Student: The target is an YceI family protein from Solirubrobacterales, and the binder is a nanobody. The site looks awkward: greasy loop residues (Leu69, Leu151, Phe152, Leu155) sit beside helices carrying both lysines (Lys24, Lys79, Lys83) and acids (Asp73, Asp76, Glu84). How can one surface satisfy all that? Here are the starting sequences, with residues counted straight along each chain.
Target: MSQNFGPDNASLTIRTGRTGGAAKAGHDLVIEVESWQATLDPEAQPALTLTADARSLRVLDGHGGIKSLSEGDKTDIKKTIDKEVLKGCDIEFRSSDVQETPGGLSVRGELTLNGKQSPVTFDLATAEGGRVHGSATVTQSAFGMKPYSALFGALKVADDVEVAIDTKAG
Starting nanobody: QVQLVETGGGLVQPGGSLKLSCAASGSISEIDIAGWYRQAPGKQRELVATMFPGGYVYSEDSVKGRFTISRDNAKNTVYLQMNSLKPEDTAVYYCNAGGLYPHDEQYWGQGTQVTVSS

Here is the predicted structure of the unmutated complex.
């Protein structure tokens, strides 16, 4: 059964952490990808594909820190991601192996990011009505990306980020 | 608009002390973070110490215990007290102010030279 996912029926979320000597002052970020699509068809090759627009990230929230993120802060973070981190790169995932599991699917495939490919493996929990949810760890350095740093290195984004997909409740 | 002017640099012997001042002109009520940076000849600029909202302070290991950052909001001034100075502290010292996640609205001073030499 073929299923299509996008912003209208699911969320694609990036969660970042923080490191560095001044990490207490920074925030763990929640970022939504606003333009993307995915197709899951167990009878296709590849069985799972996803593409996303690198310039469609929106900072939703930040946790921790000494003060709350302002709307100006979110705008500045967005500009930094677009200019210095992703730079409008192509973002594509194509599965190479998808296996049924008791709770859903086990997925292996290749993520294209920053002009490089690296394997990513993750589980999807599946439920009635075409609902899915799952997450994967994406390691920025595996794609030749340098995690963003602020305050001349005292506050850094953690190298590992979590990317999650969740269908929306109707 | 905010303009920052550093003063207090100079020549000092090893083991001596200096106090740098960074006076802001204009409104700094929108500025959350103030800090001191330095650049030695032939090296990249590096963070020395930063003061965050609520009084949280971060200092680099190389200056921790010797340098103290402070702020006087009534005078729109940020200070760097430098004690037990060493020749490797020789650099141009810069004041910076801005928001927590600044990209387009960072304010830098012109710098003040600190030279530690006998």
């Amino acid at each position: 059964m073929s299923q299509n996912f996008g912003p209208d029926n699911a969320s694609l979320t990036i969660r970042t952490g923080r490191t560095g000597g001044a990490a207490k002052a920074g925030h763990d970020l929640v970022i939504e990808v606003e333009s993307w699509q995915a197709t899951l068809d167990p009878e296709a090759q590849p069985a799972l594909t996803l593409t996303a627009d690198a310039r469609s990230l929106r900072v939703l929230d930040g946790h921790g820190g000494i003060k709350s993120l302002s709307e100006g802060d979110k705008t500045d973070i967005k500009k930094t991601i677009d200019k210095e981190v992703l730079k409008g790169c192509d973002i594509e995932f194509r599965s190479s192996d998808v296996q049924e599991t008791p709770g859903g699917l086990s997925v292996r495939g290749e993520l294209t990011l920053n002009g490089k490919q690296s394997p990513v493996t993750f589980d999807l929990a599946t439920a009635e009505g075409g609902r899915v949810h799952g997450s994967a760890t994406v390691t920025q350095s595996a794609f030749g990306m340098k995690p963003y740093s602020a305050l001349f290195g005292a506050l850094k984004v953690a190298d590992d980020v979590e990317v999650a997909i969740d269908t929306k409740a109707g | 608009q905010v303009q920052l002017v550093e003063t207090g640099g100079g020549l000092v012997q090893p083991g001596g002390s200096l106090k740098l001042s960074c006076a802001a002109s204009g409104s700094i009520s929108e500025i959350d973070i103030a800090g001191w940076y330095r650049q030695a000849p032939g090296k990249q600029r590096e963070l020395v110490a930063t003061m965050f909202p609520g009084g949280y302070v971060y200092s680099e290991d190389s200056v921790k215990g010797r340098f103290t950052i402070s702020r006087d909001n009534a005078k729109n001034t940020v200070y760097l007290q430098m004690n037990s100075l060493k020749p490797e502290d020789t650099a141009v010292y810069y004041c910076n102010a801005g928001g927590l996640y600044p990209h387009d609205e960072q304010y830098w001073g012109q710098g003040t030279q600190v030279t530690v030499s006998s």

Tutor: It has to offer greasy and aromatic surface to the loops, and the right charge or polarity at each helix position. In the starting model, the binder's Phe52 and Tyr56 in CDR2 pack near the target's Ile66, and Tyr58 covers Gly21, Ala22 and Ala154. In CDR3, Tyr101 reaches Leu69, Asp73 and Ile77. Framework residues Tyr37, Arg45 and Trp108 hold Phe152. Nothing here is measured: the structures are modelled, and each effect on binding is a computed verdict drawn from how a structure prediction model scored the interface.

Student: Start with P102L, in CDR3. If that variant were built, would it beat the starting design at binding?

Tutor: Pro102 has only marginal contact with the target's Asp76. Most likely yes, and by a large predicted margin, so P102L is carried forward. Leu102 now packs on Asp76 and Lys79, and its backbone hydrogen-bonds to Tyr148. Nearby, the backbones of Leu100 and Tyr101 gain hydrogen bonds to Tyr148 and Thr80, while Phe52 loses Ile66. The likely reason is that leucine offers a more flexible greasy side chain than proline.

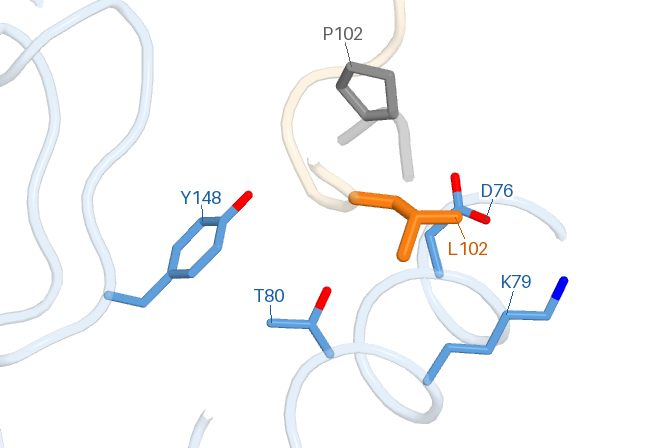
P102L in close-up, with the old side chain in gray, the new one in orange and the target's Asp76, Lys79, Thr80 and Tyr148 in blue. These views use one predicted model apiece and draw its polar contacts as dashes; the discussion ignores those that don't recur across predictions.

Student: Next is P53K in CDR2, where the best design so far has Pro53 packing on the target's Lys67. How would you describe its impact?

Tutor: Negligible, most likely; the prediction puts the two level, so the best design so far keeps Pro53. Lys53 has only a slight contact with Lys67. Two positive charges tend to repel, which may be why the longer side chain gains nothing. Tyr56 does pick up Ala25, and Ile33 picks up Leu151.

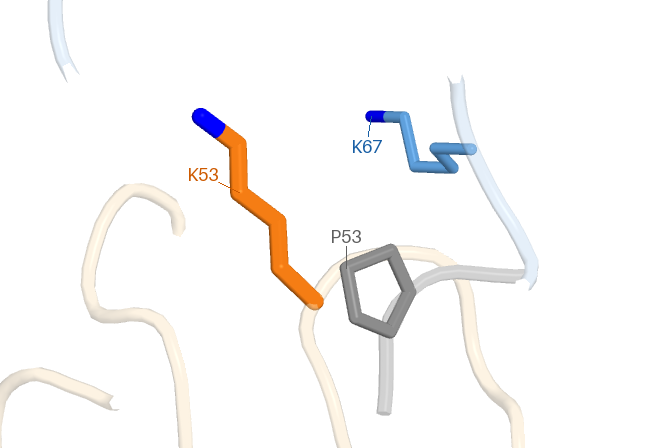
Close-up of P53K beside the target's Lys67.

Student: Then Y56H+L100F. Tyr56 packs on the target's Lys24 and Ile66. Leu100 packs on Leu151 and Leu155, and its backbone bonds to Tyr148. Does the pair help, hurt or stay neutral?

Tutor: It hurts, badly, according to the prediction, and both edits are dropped. The model no longer places either new side chain with any confidence, so there are no new contacts to interpret. Nor can the loss be pinned on one edit, since they were made together.

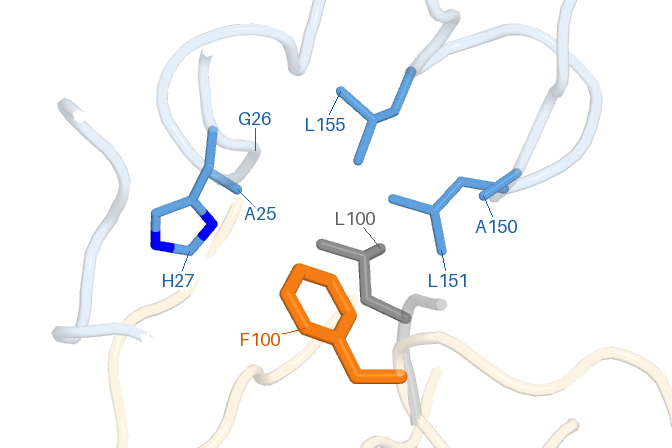
Close-up of L100F, with the target's Ala25, Gly26, His27, Ala150, Leu151 and Leu155.

Student: What about G98Q in CDR3? Does it compromise binding relative to the best design so far?

Tutor: Gly98 has no lasting contact with the target. Yes, the edit is predicted to compromise binding, so glycine stays. Gln98 only grazes Leu151, while its neighbour Leu100 loses both its packing on Leu151 and its backbone hydrogen bond to Tyr148. Phe52 gains Ala22 and Ile66, but that doesn't appear to make up for it. A polar side chain is probably a poor partner for greasy Leu151.

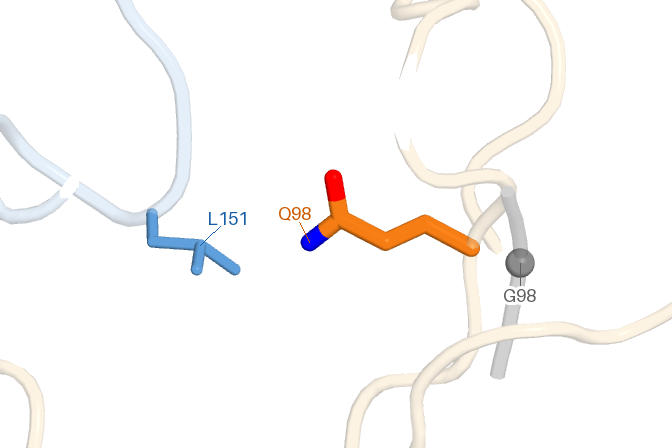
Close-up of G98Q beside the target's Leu151.

Student: Now four edits together: P53E+V57T+G99N+H103P. Is the effect on affinity positive, negative or null?

Tutor: First, the old contacts. Pro53 packs on the target's Lys67, and Val57 and Gly99 touch nothing steadily. His103 hydrogen-bonds to Glu84 and to the backbone of Ser149, and packs on Glu84 and Tyr148. The predicted effect is positive, and all four edits are carried forward. Glu53 now forms a salt bridge with Lys67, as opposite charges allow. Pro103 packs on Thr80 and Tyr148, Asn99 comes only marginally near Asp76, and Thr57 still touches nothing.

Student: Is anything lost?

Tutor: Yes. Tyr101 gives up its hydrogen bonds to His27, and the binder's Glu30 and Asp32 now sit near the like-charged Asp76 and Asp73. The set wins as a whole, but which edit deserves the credit is unknown.

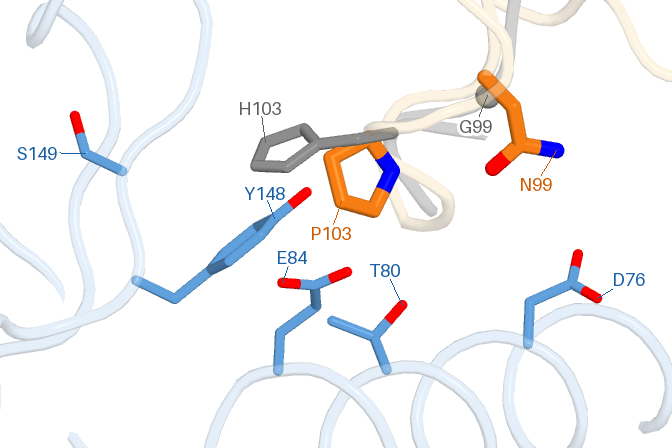
Close-up of H103P and G99N, with the target's Asp76, Thr80, Glu84, Tyr148 and Ser149.

Student: Consider E53D+Y101L. Glu53 packs on and salt-bridges Lys67. Tyr101 packs on Leu69, Asp73, Asp76 and Ile77, and its backbone bonds to Thr80. Does the pair favour binding?

Tutor: It is expected to disfavour binding, so neither edit is kept. Asp53 holds the salt bridge but loses the packing, and Leu101 keeps everything except Leu69. Both new side chains are smaller, so lost contact surface may be the cost, though the two effects can't be separated.

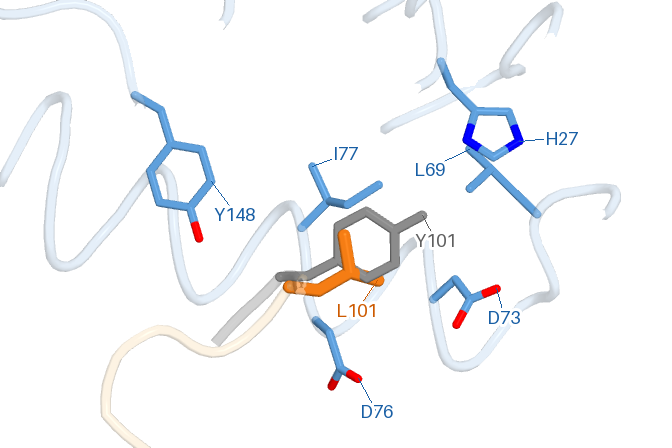
Close-up of Y101L, with the target's His27, Leu69, Asp73, Asp76, Ile77 and Tyr148.

Student: E30G in CDR1 removes a negative charge that sits near the target's Asp76. Would that variant beat the best design so far?

Tutor: Probably not; the prediction has them even, and Glu30 stays. Gly30 makes no steady contact, and Phe52 loses its packing on Ala22. Relief from the like charge might have been expected to help, but it seems to count for little here.

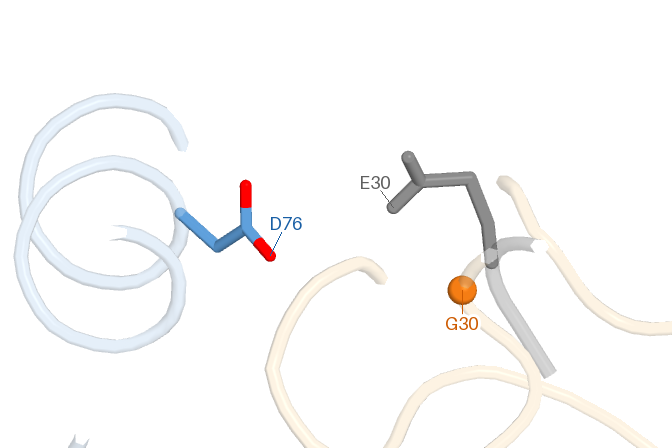
Close-up of E30G near the target's Asp76.

Student: Another set of four: F52W+Y58S+L100F+L102R. How would you describe its impact?

Tutor: These positions carry much of the interface. Phe52 packs on Ala22, Ala25 and Leu151, Tyr58 on Gly21, Ala22 and Ala154, Leu100 on Leu155, and Leu102 on Asp76 and Lys79. The impact is negative, most likely, and large, so none is kept. The model gives no trustworthy placement for any of the four new residues. The contacts therefore can't say which edit does the damage.

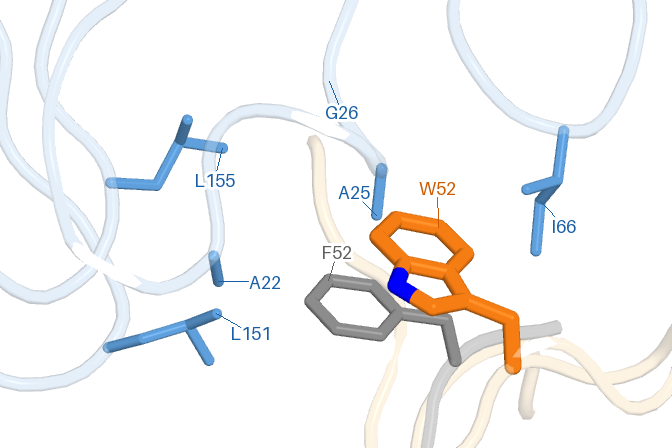
Close-up of F52W, with the target's Ala22, Ala25, Gly26, Ile66, Leu151 and Leu155.

Student: Rate D32N+I33V+A34T+G98L. Asp32 sits near the like-charged Asp73, Ile33 packs on Leu151, and Ala34 and Gly98 have no steady contact.

Tutor: Neutral, by the prediction, so the best design so far is unchanged. Asn32 has a faint contact with Asp73 and no longer brings a like charge. Val33 and Leu98 touch Leu151 only lightly, and Thr34 touches nothing. Asn99 gains a hydrogen bond to Asp76. Gains and costs may be cancelling, but this variant can't show where.

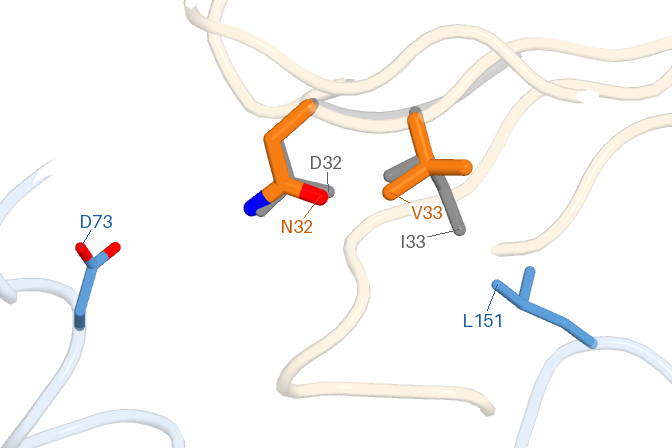
Close-up of I33V and D32N, with the target's Asp73 and Leu151.

Student: L102H changes the leucine that packs on the target's Asp76 and Lys79. Does it compromise binding?

Tutor: Yes, it is predicted to, and Leu102 stays. His102 still packs on Asp76 but loses Lys79. Tyr101 regains its hydrogen bonds to His27, yet Glu53 loses its packing on Lys67 and Phe52 its packing on Ala22. Histidine is more polar than leucine, which probably suits this packing role less well.

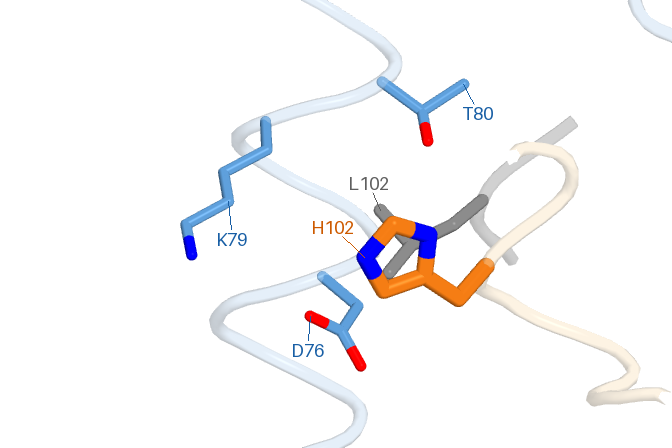
Close-up of L102H, with the target's Asp76, Lys79 and Thr80.

Student: F52W+Y101H swaps one aromatic for a larger one and another for a smaller one. Phe52 packs on Ala22, Ala25 and Leu151, and Tyr101 on Leu69, Asp73, Asp76 and Ile77. Is the effect on affinity positive, negative or null?

Tutor: Negative, as modelled, and both edits are dropped. Trp52 keeps its contacts and adds Ile66, but His101 loses Leu69. Elsewhere, Glu53 stops packing on Lys67 and Tyr56 on Lys24. The smaller, more polar histidine may be part of the problem, but the pair leaves that unproven.

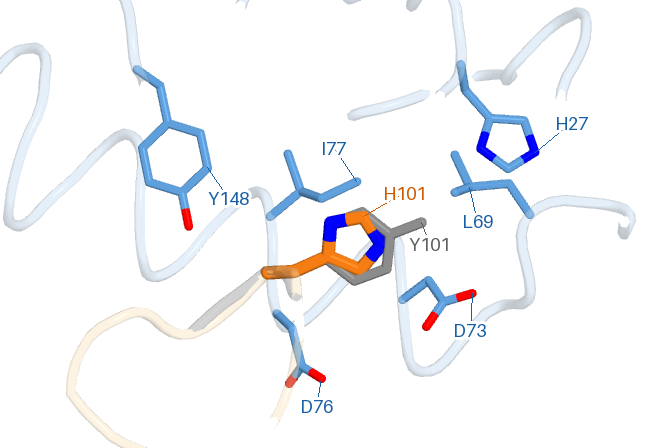
Close-up of Y101H, with the target's His27, Leu69, Asp73, Asp76, Ile77 and Tyr148.

Student: D32N+I33V returns, this time without A34T and G98L. Asp32 is again near Asp73, and Ile33 packs on Leu151. Does the pair favour binding?

Tutor: It is predicted to favour binding, and both edits are carried forward. Asn32 has a light contact with Asp73, Val33 keeps its packing on Leu151, and Asn99 gains a hydrogen bond to Asp76. Glu53 loses its packing on Lys67. Removing a negative charge beside Asp73 is a plausible reason, though the two edits aren't separated. Since the larger set came out even, A34T and G98L together probably cost something.

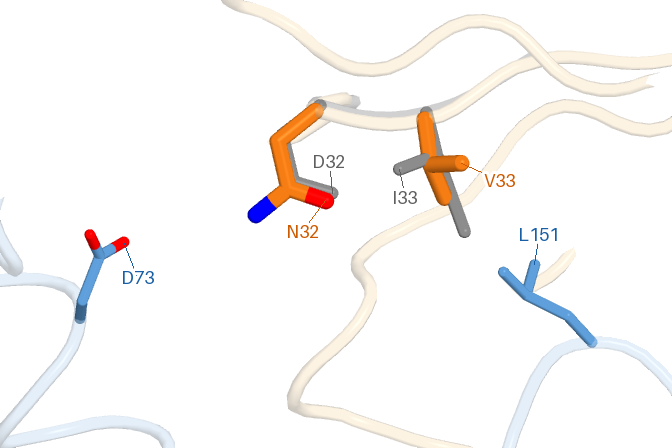
Close-up of I33V and D32N as a pair, with the target's Asp73 and Leu151.

Student: Y58N, in CDR2, stands alone. Tyr58 packs on Gly21 and Ala22. Would the variant beat the best design so far?

Tutor: Probably not; it is expected to fall short, so Tyr58 stays. Asn58 only skims Gly21 and Ala22. Thr50 gains packing on Leu151 and Glu53 on Lys67, without rescuing the prediction. Losing the broad aromatic ring is the likely cause.

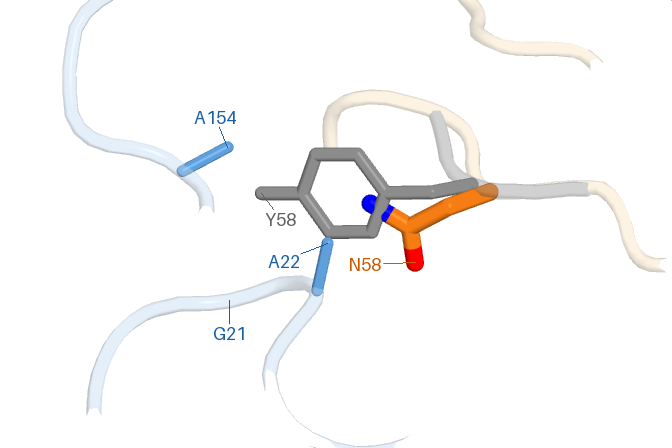
Close-up of Y58N, with the target's Gly21, Ala22 and Ala154.

Student: And Y58V+P103N? Pro103 packs on Thr80 and Tyr148, while Tyr58 still covers Gly21 and Ala22.

Tutor: The impact is negative, most likely, and large; neither edit is kept. Val58 holds Ala22 but loses Gly21. Asn103 gains a hydrogen bond to Tyr148 and still packs on it, but loses Thr80. Smaller contact surface at 58 may contribute, but the contacts don't fully explain so large a drop.

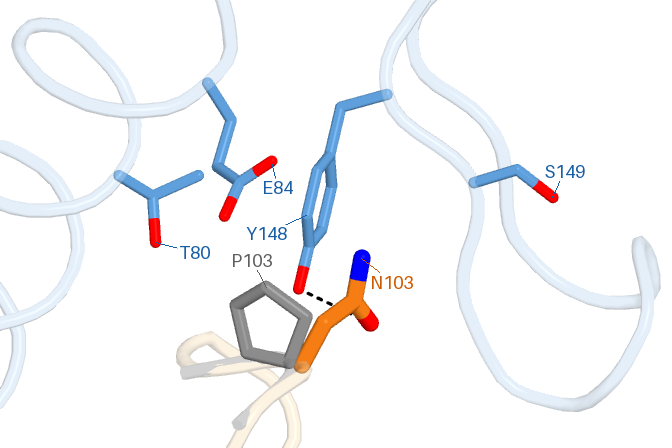
Close-up of P103N, with the target's Thr80, Glu84, Tyr148 and Ser149.

Student: Finally, L100V+Y101Q+L102E+P103K rewrites the CDR3 tip. Leu100 packs on Leu151 and Leu155, Tyr101 on Leu69, Asp73, Asp76 and Ile77, Leu102 on Asp76 and Lys79, and Pro103 on Thr80 and Tyr148. Helps, hurts or neutral?

Tutor: Hurts, by the prediction, and the best design so far stands. Val100 keeps its backbone hydrogen bond to Tyr148 but loses both leucines. Gln101 loses Leu69, Glu102 loses Lys79, and Lys103 trades Thr80 for a hydrogen bond to the backbone of Ser149. Less greasy surface is the likely common thread, with no single edit to blame.

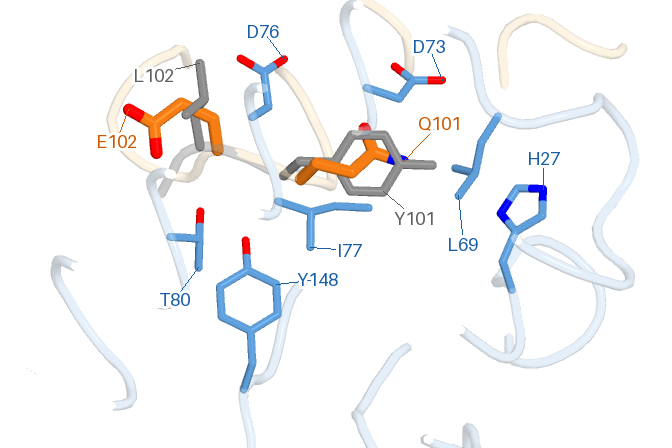
Close-up of Y101Q and L102E, with the target's His27, Leu69, Asp73, Asp76, Ile77, Thr80 and Tyr148.

Student: So which design is the overall best?

Tutor: The one carrying D32N+I33V+P53E+V57T+G99N+P102L+H103P, predicted to bind far better than the start.
Final nanobody: QVQLVETGGGLVQPGGSLKLSCAASGSISEINVAGWYRQAPGKQRELVATMFEGGYTYSEDSVKGRFTISRDNAKNTVYLQMNSLKPEDTAVYYCNAGNLYLPDEQYWGQGTQVTVSS

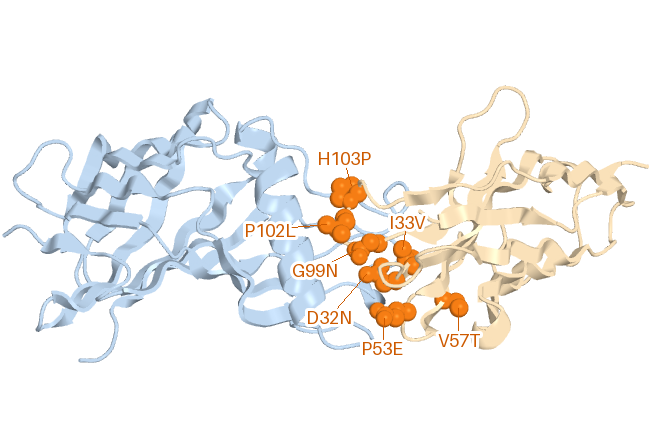
The whole final complex, with the target in pale blue, the binder in pale orange and the side chains that differ from the start as orange spheres.

Student: What does this target want from a binder?

Tutor: The predictions favor a greasy CDR3 tip. Leucine at 102 has the clearest support: it beat proline and histidine in variants where nothing else changed. Leucine at 100 and tyrosine at 101 bring packing on Leu151, Leu155 and Leu69, but their replacements were only tried in company, so their importance is likely rather than shown.

Student: And CDR2?

Tutor: Keep a broad aromatic at 58; asparagine alone lowered the prediction, and the variants with serine or valine there also lost. Phe52 and Tyr56 belong to the same packed surface, though neither was tested alone. At 53, lysine gained nothing beside Lys67. Glutamate arrived with a winning set, but it has no steady contact in the final model, so its value is uncertain.

Student: What about the acidic helix positions?

Tutor: Near Asp73 and Asp76, uncharged polar residues look suitable: Asn32 and Asn99 are both in the final design, though each came with other edits. Not every like charge matters, since removing Glu30's changed little. Avoid glutamine at 98, and be wary of trading greasy CDR3 contacts for polar ones. All of this is what the predictions favor; whether any of these designs really binds is unknown.